The target, a GxxExxY protein from an unclassified Pedobacter: MLESAYEAVLVHVLTENGLDVKRQVVLPIIFGGIELNAGYRLDLLINDLVIIEIKSVEIIAPVHHNQLLTYLKLSGVKQGILVNFNTANIIDSIYREANGL

The starting design, an 88-residue minibinder: MSLLKEALLDLIDDVFELALDAVDDIMQQVRQALSPFSGSGSSSHPSHPSPSSSSLLFLLEFLSFTKERLKARYRSFRKRQREARRRR

A model of the two together, with the target as the first chain:
């Protein structure tokens, strides 16, 4: 199943449980006081408090964790979840990340 | 029961927990910024709330409301999961 299909299912389930879900949230980069649209987008932002990044890879690698940490730092969001749906053991494919600025 | 459904339910539970933790953390930071004990950070020495203190108080009230709303939704989610487990 493609990442977009998993994203749609997750949005539906989270919304049905009373959570506020924003999809594909643009993440501006500020350089020298100028806002740049570098094409960074969060997969899901829940109640403006939690980022969810969705992957469909065989193995989660440090680069995936670093990507989520970068998004937490740039957005100012303190909590994130990295979830990988393309694995035989889905339960072990949910990772929490936290970062305070 | 499929492993996907179990993973989605665990994810929902994690999202609630992390959202509540985030609200609590932000509230703690706001309370610390309002505290006179830690609050010699401004040499403006207000005996009255400054404009930034008024903004922080409004933020704290908003976060408290958000926390209670999230707690109510989480209780409802947990209740539905307990009821679903009884239906075998």
């Amino acid at each position: 199943m493609l990442e977009s299909a998993y994203e749609a299912v997750l949005v539906h389930v989270l919304t049905e449980n009373g959570l506020d879900v924003k999809r594909q949230v643009v993440l501006p980069i500020i350089f020298g006081g100028i806002e740049l649209n570098a094409g960074y987008r969060l997969d899901l932002l829940i109640n403006d408090l939690v980022i969810i990044e969705i992957k469909s890879v065989e193995i989660i690698a440090p680069v995936h964790h670093n990507q989520l940490l970068t998004y937490l730092k740039l957005s100012g969001v303190k909590q994130g979840i990295l979830v990988n749906f393309n694995t035989a053991n889905i339960i072990d494919s949910i990772y929490r990340e936290a970062n305070g600025l | 029961m499929s492993l996907l459904k179990e993973a989605l339910l665990d994810l929902i539970d994690d999202v609630f927990e992390l959202a509540l933790d985030a609200v609590d953390d932000i509230m703690q930071q706001v309370r610390q910024a309002l505290s006179p004990f830690s609050g010699s950070g401004s040499s403006s020495h207000p005996s009255h709330p400054s404009p930034s203190s008024s903004s922080l108080l409004f933020l704290l009230e908003f976060l408290s409301f958000t926390k209670e709303r999230l707690k109510a939704r989480y209780r409802s989610f947990r209740k539905r999961q307990r009821e679903a487990r009884r239906r075998r």

The binder's first helix lay across a hydrophobic stretch of the target that included Leu10, Leu19, Leu49, Ile81, Phe85 and Ile94, with the target's Asn17, Lys78 and Arg96 supplying polar contacts. All structures and binding outcomes here were predicted by a model, and none was measured in an assay. Below, edited residues belong to the binder and their contact partners to the target, and the parent sequence means the best design up to that point.

The first design put tryptophan in place of Asp14, which formed a salt bridge with Arg96, and glutamine in place of Leu18, which rested on Val50, Gln79, Ile81 and Arg96. Frankly, the prediction looked like a step backward. No reliable binding pose emerged, perhaps because a charge pair and a hydrophobic contact were given up together.

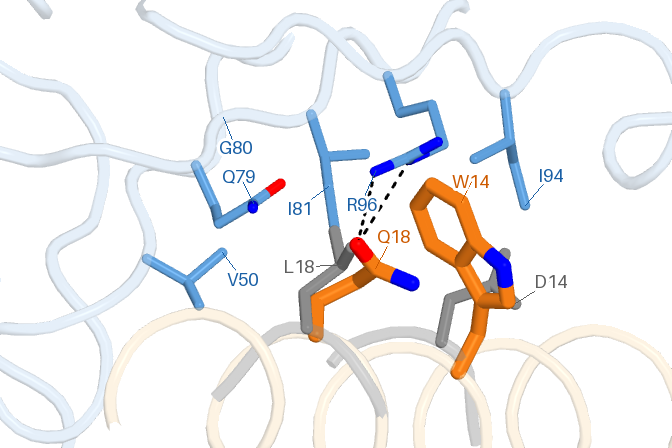
Glutamine in place of Leu18 and tryptophan in place of Asp14 near target Ile81 and Arg96, with old side chains gray, new ones orange and target residues blue. Dashes in these pictures mark polar contacts in a single prediction; only those that persist from model to model count as bonds in the text.

Next came phenylalanine in place of Ala7, which touched Ile90, and glutamate in place of Asp13, which had no steady partner. With these acquired, the complex was predicted to be more stable, and the design became the parent sequence. Phe7 reached Val83, Phe85, Ile90, Ser93 and Ile94, while Glu13 remained unengaged. The ring plausibly covered hydrophobic surface that a methyl group could not, although the edits were not tested separately.

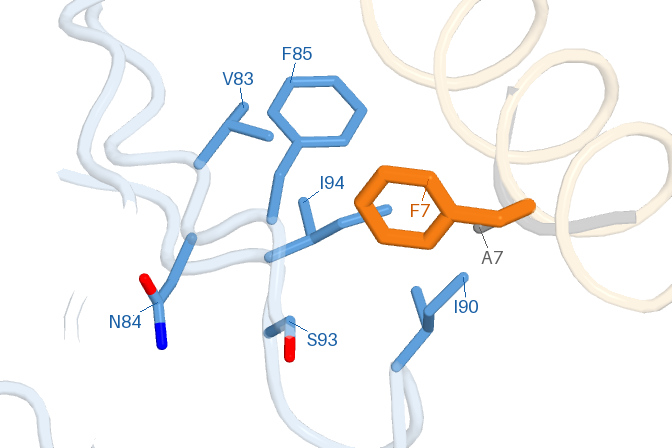
Phenylalanine in place of Ala7, with target Val83, Phe85 and Ile94.

Isoleucine in place of Ala19 and tryptophan in place of Ala22 enlarged two residues facing Leu49, alongside glutamine in place of Ile26, which leaned on Lys78. Once this variant was considered, binding was expected to fall far below that of the parent sequence. The model could not place the binder confidently, suggesting too little room for so much bulk near target Leu49.

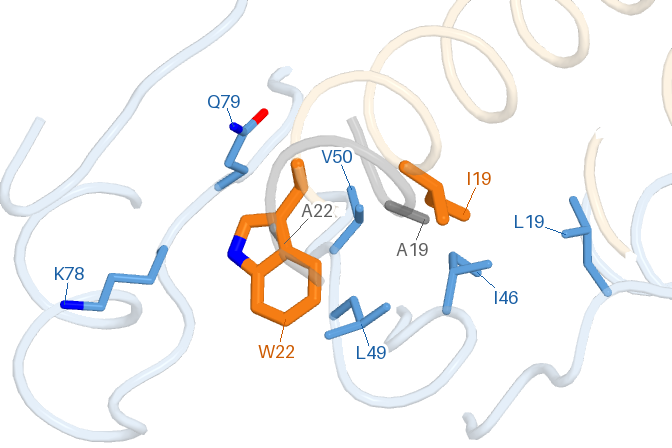
Isoleucine in place of Ala19 and tryptophan in place of Ala22, with target Leu49 and Gln79.

Arginine in place of Glu6 and glutamine in place of Leu9 changed residues without steady contacts, while serine in place of Asp25 shortened one lying against Lys78. When these were applied, predicted binding strengthened, and all three were carried forward. Ser25 only grazed Lys78 and Leu101, and the other two still had no partner, so the contacts did not explain the gain.

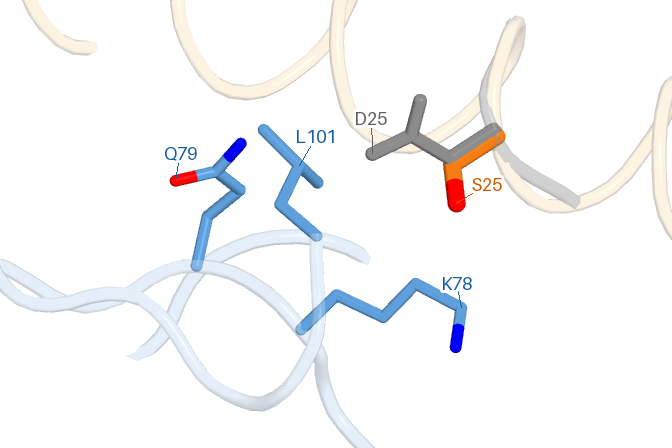
Serine in place of Asp25, with target Lys78 and Leu101.

Another design combined isoleucine in place of Phe7, then against Val83, Phe85, Ser93 and Ile94, with aspartate in place of Leu18, against Gln79, Ile81 and Arg96. In the model, this looked like a long step backward. It gave no dependable pose. Losing the ring and pressing a charge against hydrophobic surface could each have contributed.

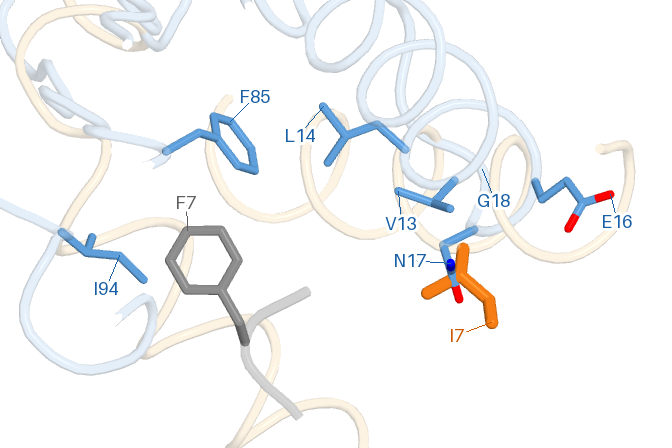
Isoleucine in place of Phe7, laid onto the earlier design's pose, with target Val13, Asn17 and Phe85.

Phenylalanine in place of Leu3, which touched Ile91, was paired with leucine in place of Phe16, which covered Asn17 and Leu19. Assuming both edits, the complex was predicted to be far less stable. Its arrangement became uncertain. Both positions stayed hydrophobic, so side-chain shape probably mattered at one or both.

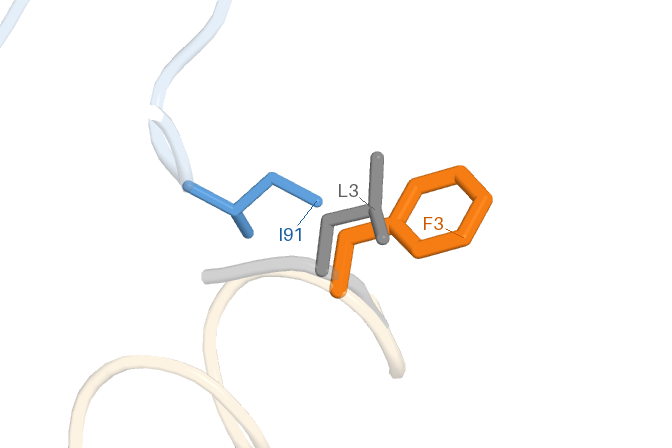
Phenylalanine in place of Leu3, with target Ile91.

The next design had valine in place of Ile12, which contacted Val13 and Asn17, alanine in place of Val23, which met Leu49, and histidine in place of Tyr74, which had no steady contact. For this variant, binding was expected to increase, and it became the parent sequence. Val12 kept only Asn17, Ala23 scarcely reached Leu49, and binder Ala22 gained Gln79. Smaller side chains may have let the helix settle closer.

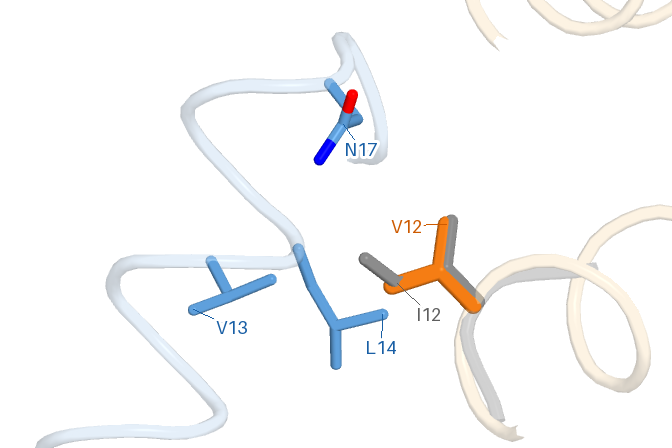
Valine in place of Ile12, with target Val13 and Asn17.

Tyrosine in place of Phe7 added a hydroxyl to the ring on Val83, Phe85, Ser93 and Ile94, and valine in place of Ala19 added bulk against Leu49. When both were applied, modelled binding weakened. Tyr7 hydrogen-bonded to the Ser93 backbone but left Val83 and Phe85. Val19 added Ile46 and Val50 and binder Leu70 met Asn47, while binder Ala22 lost Leu49 and Gln79. The new contacts apparently did not repay the lost packing.

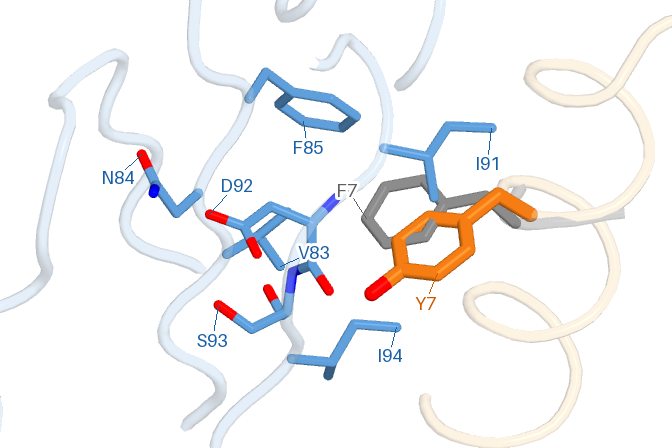
Tyrosine in place of Phe7, with target Val83, Phe85 and Ser93.

Aspartate in place of Leu18, on Gln79, Ile81 and Arg96, returned with leucine in place of Ala22, on Leu49 and Gln79, and lysine in place of Arg80, which hydrogen-bonded to Asn17. Honestly, the prediction looked like a major setback. No trustworthy pose was found. Burying a carboxylate was again a suspect, as was crowding at position 22.

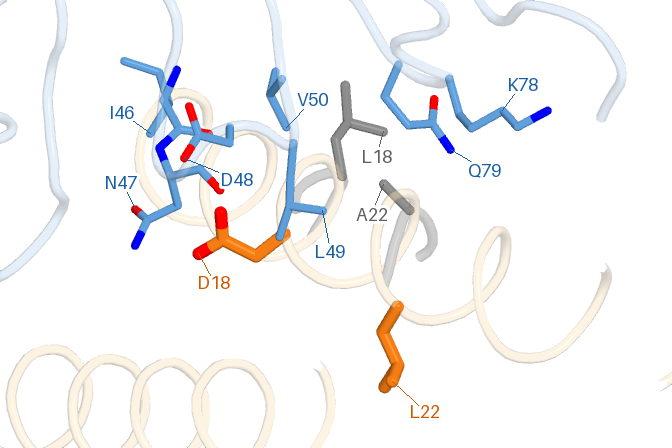
Leucine in place of Ala22 and aspartate in place of Leu18, laid onto the earlier design's pose, with target Leu49, Val50 and Gln79.

Methionine in place of Leu8, which touched Phe85, came with serine in place of both Leu11, on Leu10, Ile81, Val83 and Ile94, and Phe16, on Asn17 and Leu19. With these acquired, the computed complex was much less stable. The binder found no convincing position, probably because two small polar residues could not replace so much hydrophobic surface.

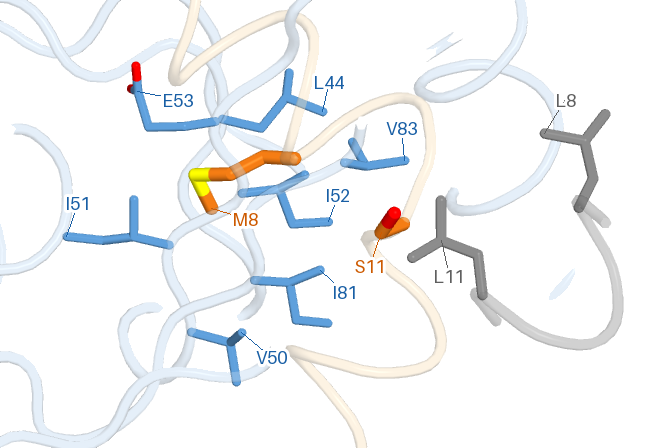
Serine in place of Leu11 and methionine in place of Leu8, laid onto the earlier design's pose, with target Ile52, Ile81 and Val83.

Phenylalanine in place of Leu18, still on Gln79, Ile81 and Arg96, accompanied isoleucine in place of Leu70, which brushed Leu19, Asn47 and Leu49. Once these were included, binding was expected to drop sharply. Phe18 kept its partners and added Val50, Ile70 met Asn47, and binder Val12 gained Leu14. However, binder Asp14 and Glu17 both lost their salt bridges to Arg96, which the larger ring may have displaced.

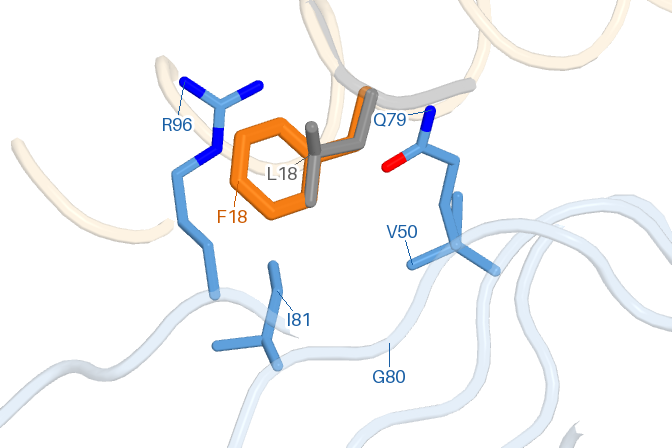
Phenylalanine in place of Leu18, with target Val50, Ile81 and Arg96.

Then came valine in place of Phe7, on its patch around Val83 and Phe85, glycine in place of Ala23, which skimmed Leu49, and asparagine in place of Arg80, the partner of Asn17. When these were applied, predicted binding weakened greatly. Val7 held only Phe85, Gly23 still skimmed Leu49, and Asn80 lost the hydrogen bond. Binder Leu4 and Leu8 picked up Tyr6 and Leu10 respectively, seemingly too little to offset the shorter side chains.

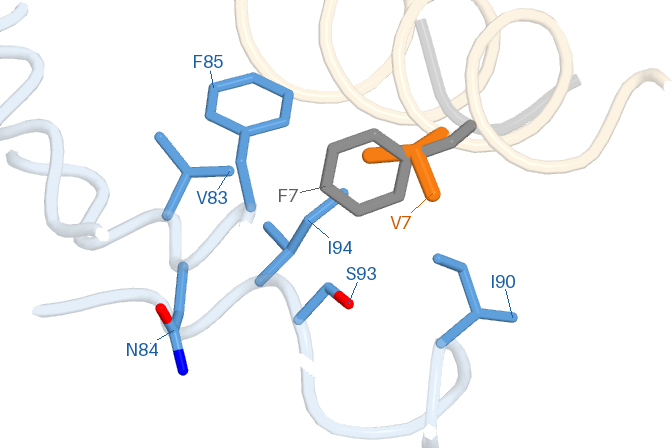
Valine in place of Phe7, with target Val83, Phe85 and Ile94.

Isoleucine in place of Leu11, which sat against Leu10, Ile81, Val83 and Ile94, was joined by glutamine in place of the unengaged Arg88. This looked like an improvement in the model, and both edits entered the parent sequence. Ile11 gave up Ile81, while binder Leu3 gained Ile91 and binder Leu8 gained Val9 and Leu10. The different branching may have seated the start of the helix more snugly.

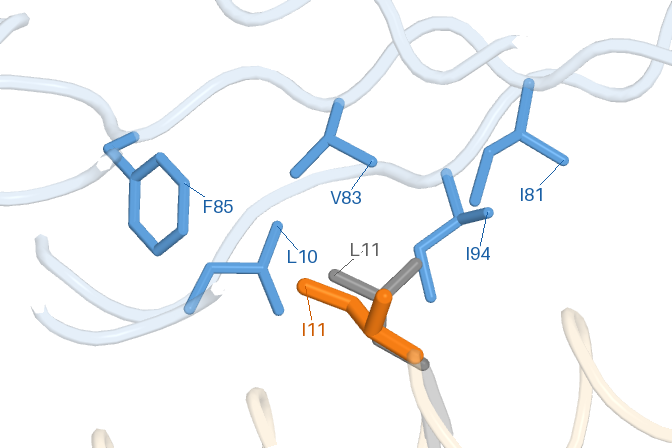
Isoleucine in place of Leu11, with target Leu10, Val83 and Ile94.

A further design used valine in place of Asp10, which grazed Ile94, and methionine in place of Leu18, on Val50, Gln79, Ile81 and Arg96. Assuming both, the complex was predicted to be about as stable as before, so the parent sequence stayed. Val10 settled on Ile94 and Met18 traded Val50 for Gly80, while binder Leu3 and Leu4 lost Ile91 and Ile90. Flexible, nonpolar methionine seemed tolerable, with gains and losses roughly cancelling.

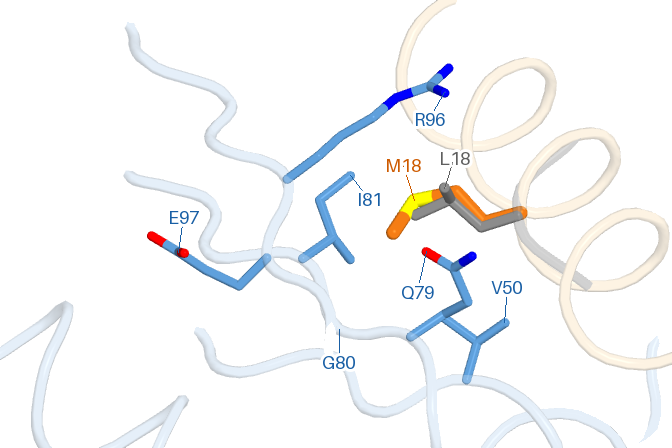
Methionine in place of Leu18, with target Gly80, Ile81 and Arg96.

Leucine in place of Phe7, whose patch now included Asp92, was combined with phenylalanine in place of Val12, on Asn17, and asparagine in place of Leu18, on Val50, Gln79, Ile81 and Arg96. For this variant, binding was expected to decrease steeply. Without a reliable pose, the loss could not be traced, though a polar residue at position 18 fitted the earlier pattern.

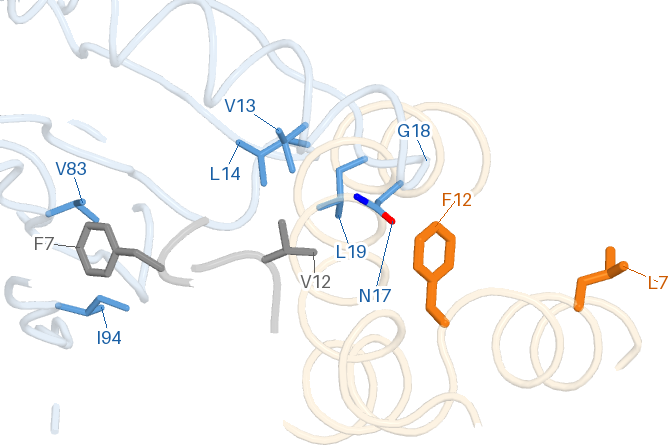
Leucine in place of Phe7 and phenylalanine in place of Val12, laid onto the earlier design's pose, with target Asn17, Val83 and Ile94.

Histidine in place of Val15, which nestled among Leu14, Leu19, Ile46 and Ile52, went with phenylalanine in place of Ala23, at the edge of Leu49. When these were applied, computed binding became far weaker. The pose was unresolved. A polar ring likely suited that aliphatic cluster poorly, and phenylalanine may have added crowding.

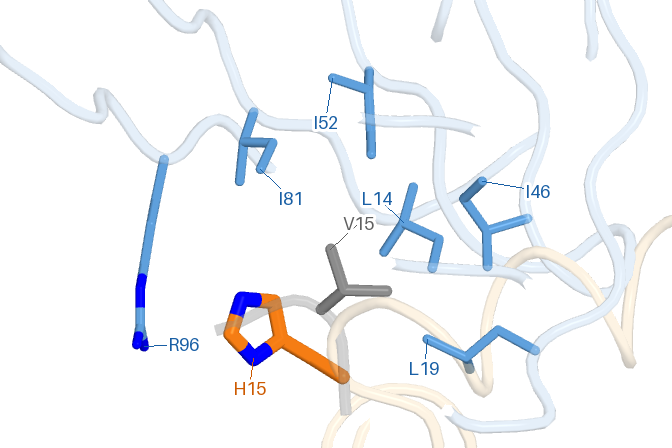
Histidine in place of Val15, with target Leu14, Leu19, Ile46 and Ile52.

Tyrosine in place of Leu18, on Val50, Gln79, Ile81 and Arg96, was paired with isoleucine in place of Thr66, which lightly touched Leu49. Frankly, this looked like a step backward in predicted binding. Tyr18 lost Val50, Ile66 gained nothing, and binder Leu3 and Leu4 left Ile91 and Ile90. Binder Glu17 lost its salt bridge, again suggesting that a ring here disturbed target Arg96.

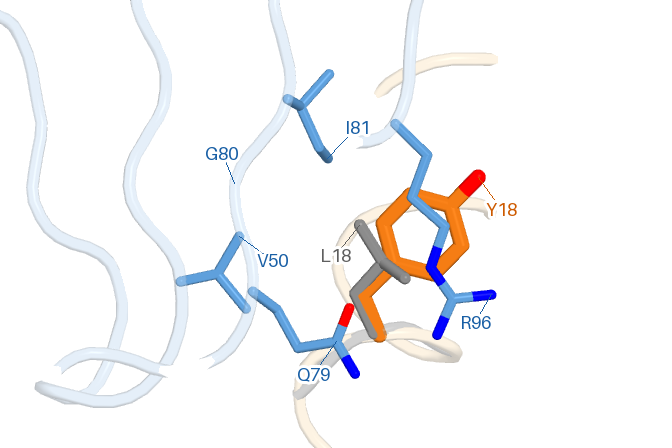
Tyrosine in place of Leu18, with target Gln79, Ile81 and Arg96.

The best design overall was the one that introduced Ile11 and Gln88, on top of Arg6, Phe7, Gln9, Val12, Glu13, Ala23, Ser25 and His74. It was predicted to bind far better than the start, with a confidently modelled interface.

Its sequence: MSLLKRFLQDIVEDVFELALDAADSIMQQVRQALSPFSGSGSSSHPSHPSPSSSSLLFLLEFLSFTKERLKARHRSFRKRQREARRRQ

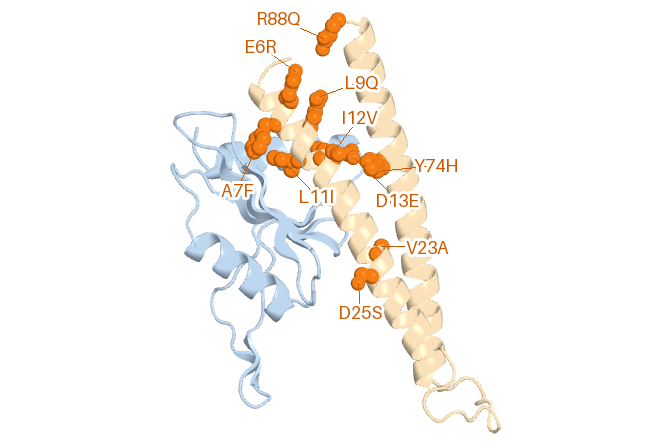
The whole final complex, with the target pale blue, the binder pale orange and side chains that differ from the start as orange spheres.

The predictions favored a helix with a closely fitted hydrophobic face. That meant phenylalanine at binder position 7 against target Val83, Phe85 and Ile94, isoleucine at 11, valine at 15 in the aliphatic cluster, phenylalanine at 16 over target Leu19, and leucine, or possibly methionine, at 18. Alanine was favored at 19, 22 and 23, near target Leu49. Around this face, binder Asp14 and Glu17 paired with target Arg96, and binder Arg80 hydrogen-bonded to target Asn17.

The predictions disfavored designs with polar or aromatic residues at 18, aliphatic residues or tyrosine at 7, polar residues at 11, 15 or 16, or extra bulk facing target Leu49. Because every design combined edits, each of these preferences remained an inference.